Substitutions in a minibinder against bacterial gamma-glutamyltransferase

The target is a bacterial gamma-glutamyltransferase.

Target sequence: MVSERELISNHPTFVMRDSRPWIAIGTPGGHTIGQTVPQMIMNLVDFRMDIQAALAAPRISFVEPDILSLEASVPEAVRSDLAARGHNVRVTRAIGNAHGLTIEYDGSGKPVRFTGGADPRGQGRAAGY

Starting binder sequence: QRVRFSDLSPSERRIVREFERVARLLRRPGLSLLVFFDINGRRYRVIFRFDGDDLIIEIYRLQ

Here is the predicted structure of the unmutated complex.
């Protein structure tokens, strides 16, 4: 059976600030793109992590029809609570693979600093997609 | 080419709805989202921005 993740390719997501690119995140794709990229954006914007930390932070993903996949670095207490609530929890080593950068501008609007990050998950698994 | 949300497949709608939730959570003055994705050979560019209290979602199919 051909799955949708075999047909999805890498595309960037930008958080624009004042009509200028501030955050750019790219991923090889897969069916989790709609779930992983939002998590990384919230890490940057809401939790104010730097780009490398935002990419490295633990991820979760819902896999249709009923699997809640958690990376092993998600705390055990959280995993146990989700299981007790009836979720079909599965622990996995890595969800997705991303890279990204943030862009800072001077007062004239010229980009003056690019800070990049690479997903620590990105080794052999990126080659599979 | 601009398309309507109703013209999207269920999978495409799900991706757009995920980023809609992000846009609402990240509602800040001057912020917007620009999302590119490709699924089943169709490529899209989607813009999420607020105009006052209204979230504007513009969906473009790329060629």
């Amino acid at each position: 059976m051909v799955s949708e993740r075999e047909l999805i390719s890498n595309h960037p997501t930008f958080v624009m600030r004042d009509s200028r690119p501030w955050i750019a995140i790219g991923t090889p794709g897969g069916h989790t793109i709609g779930q992983t990229v939002p998590q990384m954006i919230m890490n940057l914007v809401d939790f104010r992590m730097d780009i490398q930390a935002a990419l490295a932070a633990p991820r979760i993903s819902f896999v249709e029809p009923d699997i809640l996949s958690l990376e092993a670095s998600v705390p055990e207490a959280v995993r146990s609570d989700l299981a007790a609530r009836g979720h079909n929890v599965r622990v996995t080593r890595a969800i997705g693979n991303a890279h990204g950068l943030t862009i800072e501008y001077d007062g004239s609007g010229k980009p003056v600093r690019f800070t990049g990050g690479a997903d620590p998950r990105g080794q052999g698994r990126a080659a599979g997609y | 080419q601009r398309v309507r949300f109703s013209d999207l497949s269920p999978s495409e709608r799900r991706i757009v709805r995920e980023f809609e939730r992000v846009a609402r959570l990240l509602r800040r003055p001057g912020l917007s989202l620009l999302v590119f994705f490709d699924i089943n050979g169709r490529r899209y560019r989607v813009i999420f921005r607020f105009d006052g209290d209204d979230l504007i979602i513009e969906i473009y199919r790329l060629q």

Every structure and binding outcome described here is a computer prediction, not a measurement.

What happens when the starting binder takes L26R and F37I? Leu26, in its first helix, rests against target Ile41 and Val45, while Phe37, in its first strand, grazes target His11.

The variant scores below the starting design, which remains the current lead. Arg26 meets target Met42 and forms a salt bridge with target Asp46, Ile37 brushes target Ser9, and nearby strand contacts shift. The new charge pair may not repay the lost hydrophobic packing, though either substitution could be responsible.

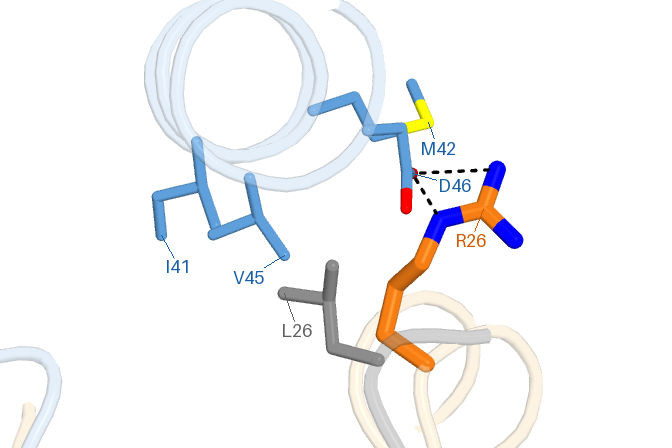
L26R beside target Ile41, Met42, Val45 and Asp46, with the old side chain gray, the new one orange and target residues blue. Only one of the repeated predictions is pictured each time, with dashes for its possible hydrogen bonds; the discussion ignores those that don't recur across predictions.

How do V35A and F36Y affect the first strand? Val35 lightly touches target Pro12 and Thr13. Phe36 lies against target His11, Pro12 and Phe14, with a backbone hydrogen bond to that proline.

The modelled interaction gets weaker. Both new residues keep the same partners, so the contacts do not explain the loss.

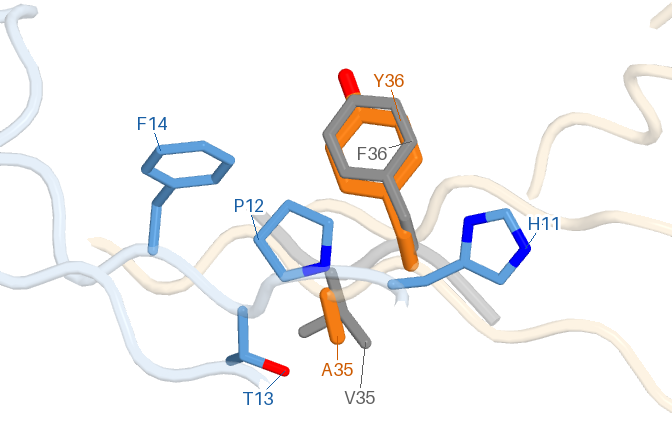
V35A and F36Y with target His11, Pro12, Thr13 and Phe14.

What do L33H and L34F do in the same strand? Leu33 sits against target Val15, and Leu34 contacts target Phe14 and Met16 while hydrogen bonding to the backbone of the former.

The predicted loss is large, and the model cannot place the binder reliably. A polar histidine may suit the hydrophobic valine poorly, or the bulkier phenylalanine may crowd the paired strands.

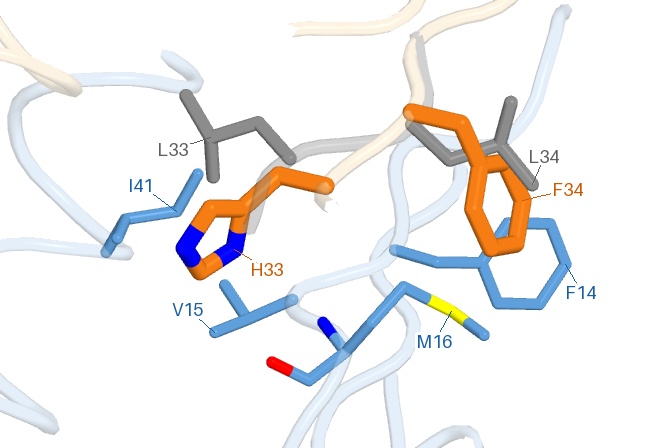
L33H and L34F laid onto the earlier pose, near target Phe14, Val15 and Met16.

What follows from combining R28N, L31I and F36I? In the binder's loop, Arg28 forms a salt bridge with target Asp46 and Leu31 leans on target Arg17 and Trp22. Binder Phe36 covers target His11, Pro12 and Phe14.

This variant is less likely to bind, by the model, and its position on the target is uncertain. Asparagine cannot make the salt bridge, which is one plausible cost among three changes.

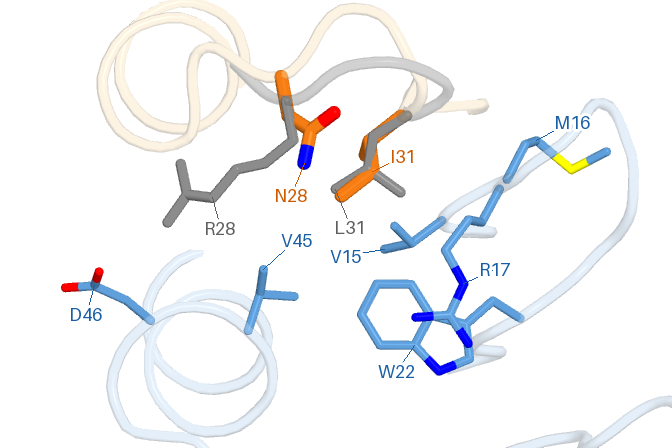
L31I and R28N with target residues including Arg17, Trp22 and Asp46.

How does the strand respond to V35L and F37Q? Val35 only skims target Pro12 and Thr13, as Phe37 does target His11.

The variant scores far below the current lead, with no dependable bound arrangement. Such light contacts do not account for the drop; these side chains may help hold the binder's own strand in shape.

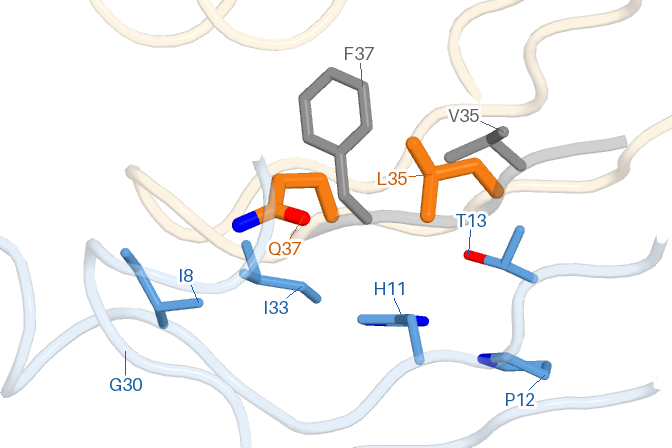
V35L and F37Q laid onto the earlier pose, near target His11, Pro12 and Thr13.

What is the effect of F19W, L31E and L33I? Helix residue Phe19 touches target Val37 and Pro38, loop residue Leu31 target Arg17 and Trp22, and strand residue Leu33 target Val15.

Together they are predicted to be very harmful, and no clear binding mode emerges. Three hydrophobic contacts change size, charge or shape at once. Placing glutamate against the target's tryptophan may be costly, but its share cannot be separated.

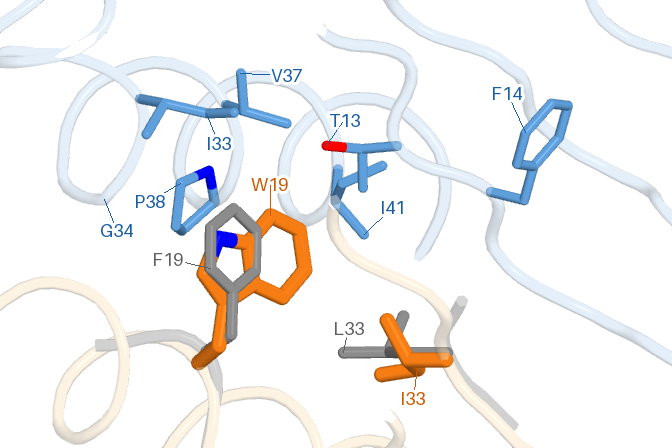
F19W and L33I with target residues including Phe14, Val37 and Pro38.

Where do F37N and N40I leave the design? Phe37 grazes target His11, and Asn40, in the loop after the strand, brushes target Glu4 and Leu7.

The modelled interaction gets much weaker, and the binder's placement becomes unreliable. One possible reason is that asparagine favors strands less than phenylalanine does, while isoleucine is less suited to turns than asparagine.

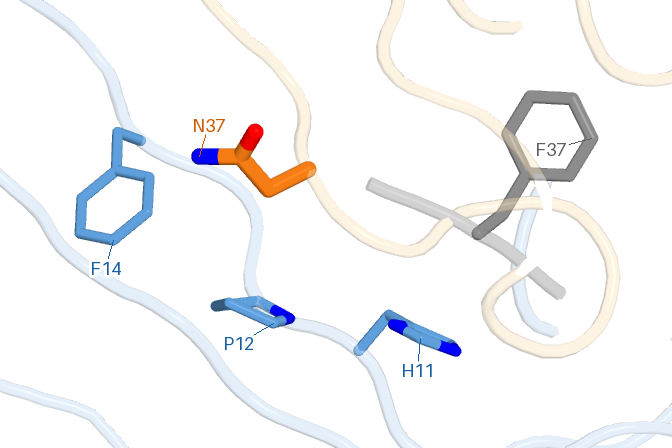
F37N laid onto the earlier pose, beside target His11, Pro12 and Phe14.

What comes of S11L and D38S? Ser11, in the first helix, just reaches target Glu4. Asp38, in the strand, hydrogen bonds to target Ser9 and rests on target His11.

The variant scores above the starting design and becomes the current lead. Leu11 now contacts target Ile8, and Ser38 pairs its backbone with that of target Ser9. Either the added hydrophobic contact or the longer strand pairing could supply the gain.

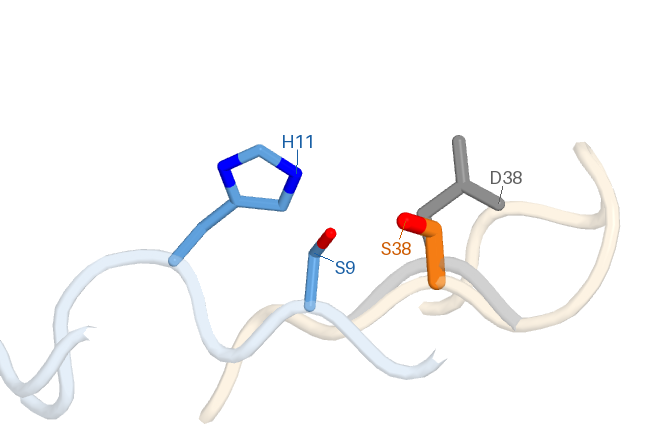
D38S with target Ser9 and His11, the old binder laid onto the new pose.

How does a variant with S32P, N40D and I57V fare? Strand residue Ser32 shares a backbone hydrogen bond with target Met16. In the current lead, Asn40 contacts target Glu6 and hydrogen bonds to target Leu7, while Ile57, in the third strand, has no lasting target contact.

It is far less likely to bind, by the model, which finds no convincing placement. Proline lacks an amide hydrogen and tends to disrupt strand pairing, making S32P the natural suspect, though it is not tested alone.

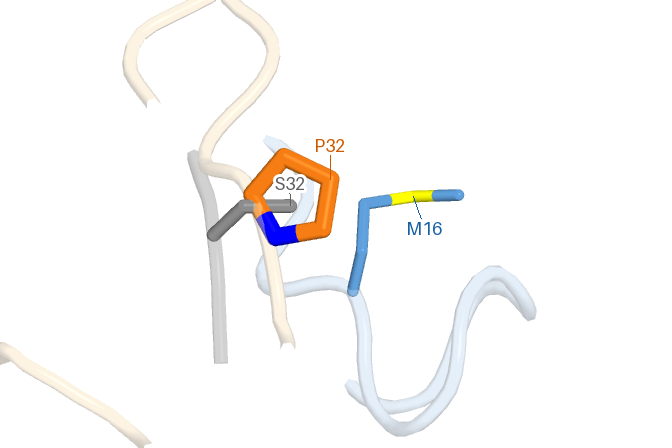
S32P laid onto the earlier pose, next to target Met16.

What happens with L11E and G30K? Leu11 lies against target Ile8, and loop residue Gly30 makes a backbone hydrogen bond with target Asp18.

The result is a predicted gain, and both substitutions are carried forward. Glu11 has no stable target partner, and Lys30 only brushes target Met16, Arg17 and Asp18. Elsewhere, binder Ile15 gains contact with target Ile33 and Gly34, and binder Phe19 with target Pro38, while a few contacts disappear, including the bond from binder Ser38 to target Ser9. The benefit may come from a reseated helix.

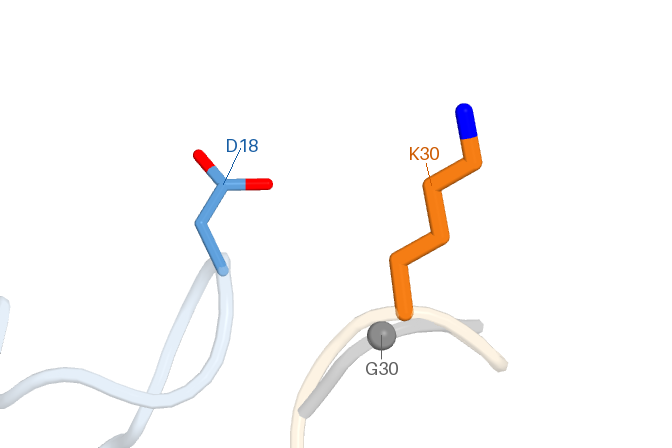
G30K beside target Asp18.

What do D7E, E18N and V22L bring? Loop residue Asp7 has no regular target contact. In the helix, Glu18 touches target Gly34, and Val22 touches target Pro38 and Met42.

The modelled interaction gets stronger, making this variant the current lead. Asn18 adds a hydrogen bond to the backbone of target Gly34, and Leu22 reaches target Ile41 while keeping both earlier partners. Glu7 stays unengaged, and binder Phe19 trades target Ile41 for Thr13. The new bond and fuller hydrophobic packing are both plausible contributors.

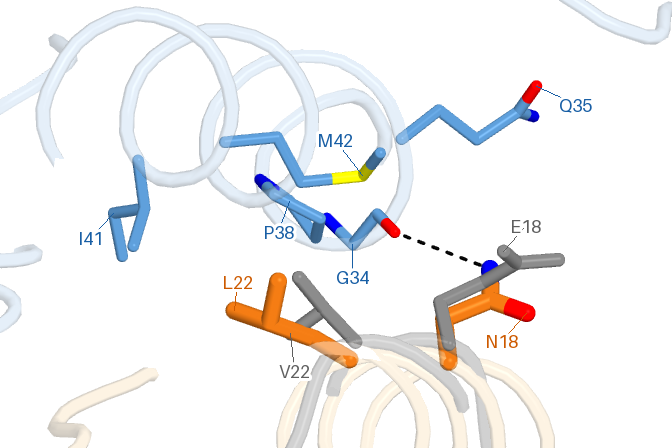
V22L and E18N with target Gly34, Gln35, Pro38, Ile41 and Met42.

How do L26F and L34S change things? Leu26 rests on target Val45, and Leu34 meets target Phe14 through both packing and a backbone hydrogen bond.

The variant scores far below the current lead. Phe26 spreads over target Met42, Val45 and Asp46, and Ser34 keeps both links to target Phe14, so the partners alone do not explain it. Serine probably buries much less of that ring, and phenylalanine may be too bulky at binder position 26.

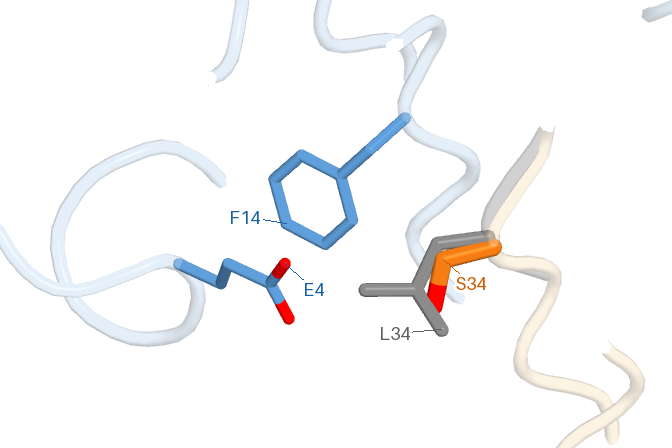
L34S with target Glu4 and Phe14.

What about R28K with L34V? Arg28 pairs with target Asp46 but lies near the like charge of target Arg48, and Leu34 sits against target Phe14.

The pair is predicted to be harmless but brings no gain, so the current lead stays. Lys28 loses the salt bridge and touches target Val45, still near target Arg48. Val34 keeps its links to target Phe14 and adds target Met16, suggesting that a smaller aliphatic side chain can serve here.

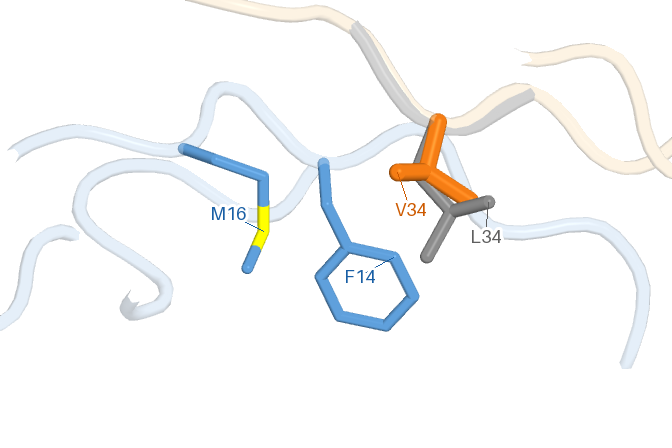
L34V with target Phe14 and Met16.

What results from L34F and V35M? Leu34 pairs with target Phe14, and Val35 lightly touches target Pro12 and Thr13.

This is a predicted loss. Phe34 retains the backbone bond and adds contact with target Met16, while Met35 touches as lightly as valine did. The contacts offer no clear cause, though losing valine's strand-favoring branched shape might matter.

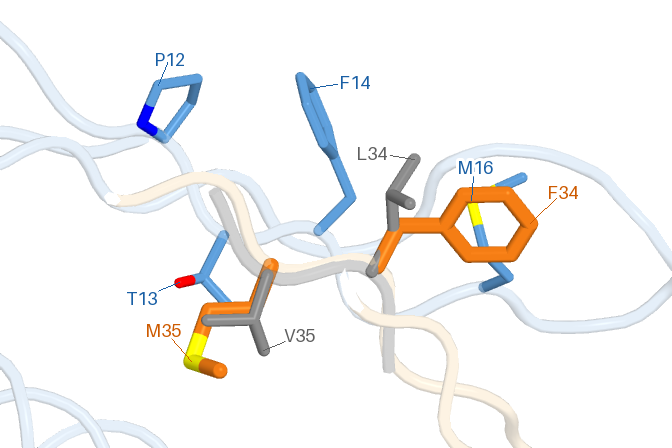
L34F and V35M with target Pro12, Thr13, Phe14 and Met16.

And if L34F comes with V35N? Again, Leu34 starts against target Phe14, and Val35 at the edge of target Pro12 and Thr13.

The modelled interaction gets much weaker than the current lead's. Yet Asn35 hydrogen bonds to target Thr13, Phe34 again reaches target Met16, and the strand gains contacts with target Ile8 and Ser9. Only position 35 differs from the preceding variant, so asparagine is less favored there than methionine, perhaps because the binder's fold needs a nonpolar residue. Extra hydrogen bonds do not guarantee a better prediction.

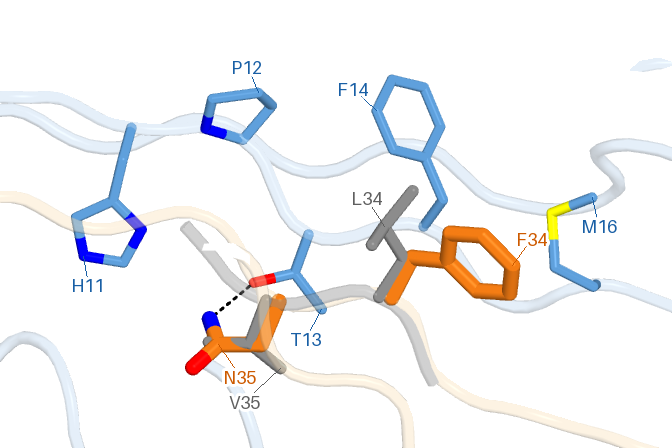
L34F and V35N with target His11, Pro12, Thr13, Phe14 and Met16.

What do I15Y and S32V do? Helix residue Ile15 lies on target Ile33 and Gly34, and Ser32 pairs with the backbone of target Met16.

The variant scores about level with the current lead and is not kept. Tyr15 has the same partners, and Val32 preserves the backbone bond while adding packing against target Met16. Binder Phe19 loses target Thr13 and Ile33, which may offset any benefit.

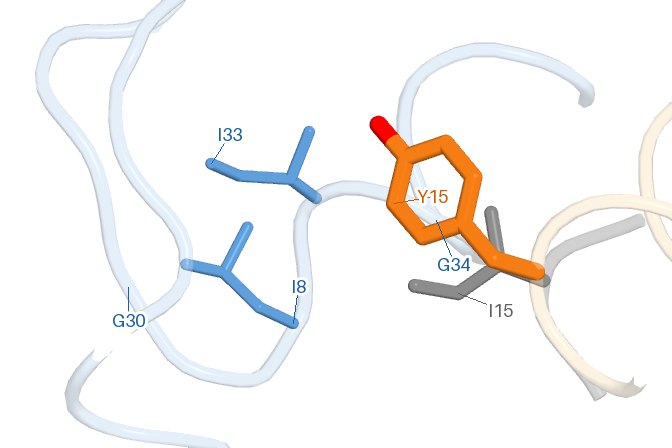
I15Y with target Ile8, Gly30, Ile33 and Gly34.

How does the helix take E12A, N18G and L25R? Glu12 has no persistent target contact, Asn18 hydrogen bonds to target Gly34, and Leu25 grazes target Asp46.

Predicted binding is essentially unchanged, and the current lead stands. Ala12 remains unengaged, Gly18 loses the hydrogen bond, and Arg25 settles against target Met42. Binder Arg28 is also no longer close to target Arg48. Either the lost bond matters little or the other changes compensate.

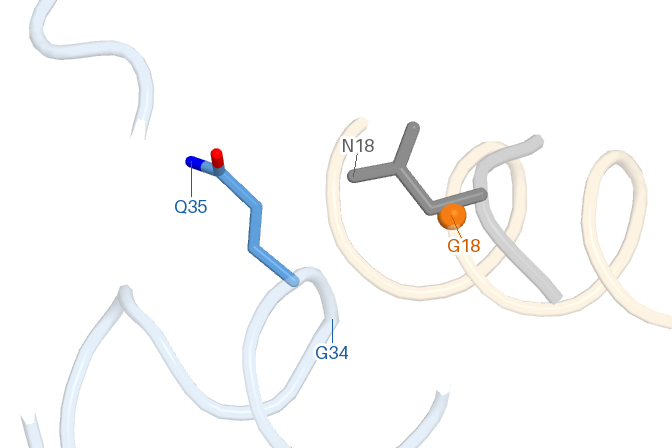
N18G beside target Gly34 and Gln35.

What is the outcome of R14L, R28H and F37N? Helix residue Arg14 skims target Glu64, Arg28 pairs with target Asp46 near Arg48, and Phe37 now rests on target Ile33.

The combination is predicted to be very harmful, leaving no trustworthy placement. Since the salt bridge is lost without harm in the R28K variant, suspicion falls more on F37N, which also appears in an earlier large loss. Neither variant isolates it.

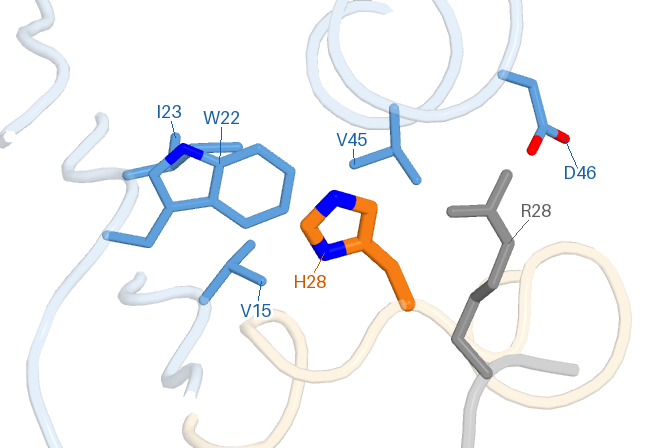
R28H laid onto the earlier pose, near target Trp22, Val45 and Asp46.

What changes with F36V and F37Y? Phe36 contacts target Pro12 and Phe14, with a backbone bond to the proline, and Phe37 lies against target Ile33.

The variant is about as likely to bind, by the model, and is not adopted. Val36 keeps its links to target Pro12 but loses target Phe14, Tyr37 brushes target His11 and Ile33, and binder Arg43 gains a hydrogen bond to the backbone of target Asn10. Both replacements favor strands, which may explain the tolerance.

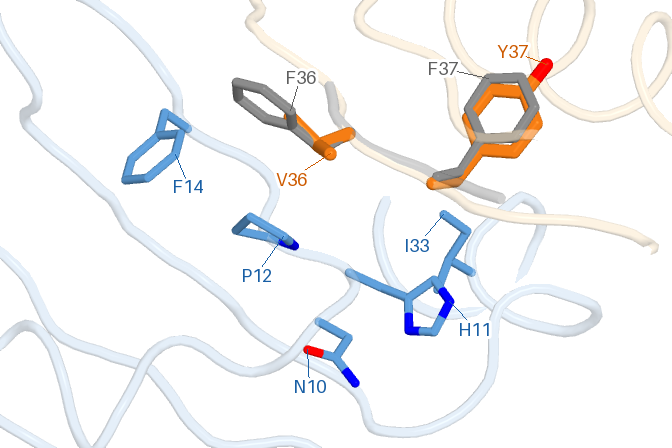
F36V and F37Y with target Asn10, His11, Pro12, Phe14 and Ile33.

The best design overall carries D7E, S11E, E18N, V22L, G30K and D38S. It scores far above the start, and its interface is predicted with confidence.

Final binder sequence: QRVRFSELSPEERRIVRNFERLARLLRRPKLSLLVFFSINGRRYRVIFRFDGDDLIIEIYRLQ

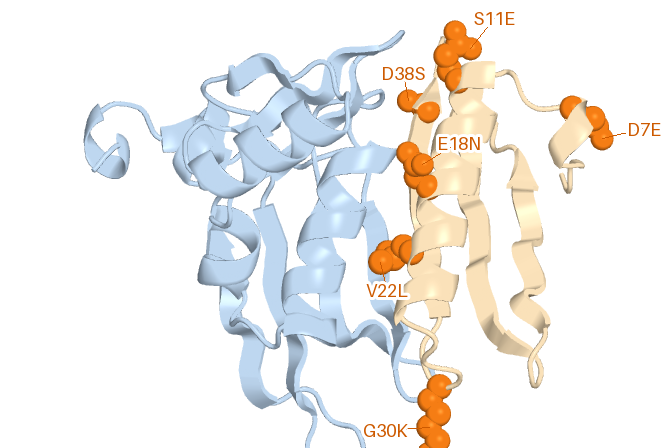
The whole final complex, with the target pale blue, the binder pale orange and side chains that differ from the start as orange spheres.

The predictions favor a binder that pairs a strand with the target's Pro12 to Met16 segment and lays a hydrophobic helix face along target Ile33 to Val45. On that face, binder Ile15, Phe19, Leu22 and Leu26 carry the packing, with tyrosine tolerated at 15. Binder Leu31 covers target Val15, Arg17 and Trp22. The hydrogen bond from binder Asn18 and the salt bridge from binder Arg28 appear more dispensable.

In the binder's strand, positions 32, 34, 36 and 38 supply backbone hydrogen bonds. The favored side chains are serine or valine at 32, leucine at 33, leucine or valine at 34, valine at 35, phenylalanine or valine at 36, an aromatic ring at 37 and serine at 38. Because the substitutions come in groups, individual preferences remain inferences. Within that limit, the predictions argue against proline at 32, histidine at 33, serine or phenylalanine at 34, amide side chains at 35 or 37, and arginine or phenylalanine at 26.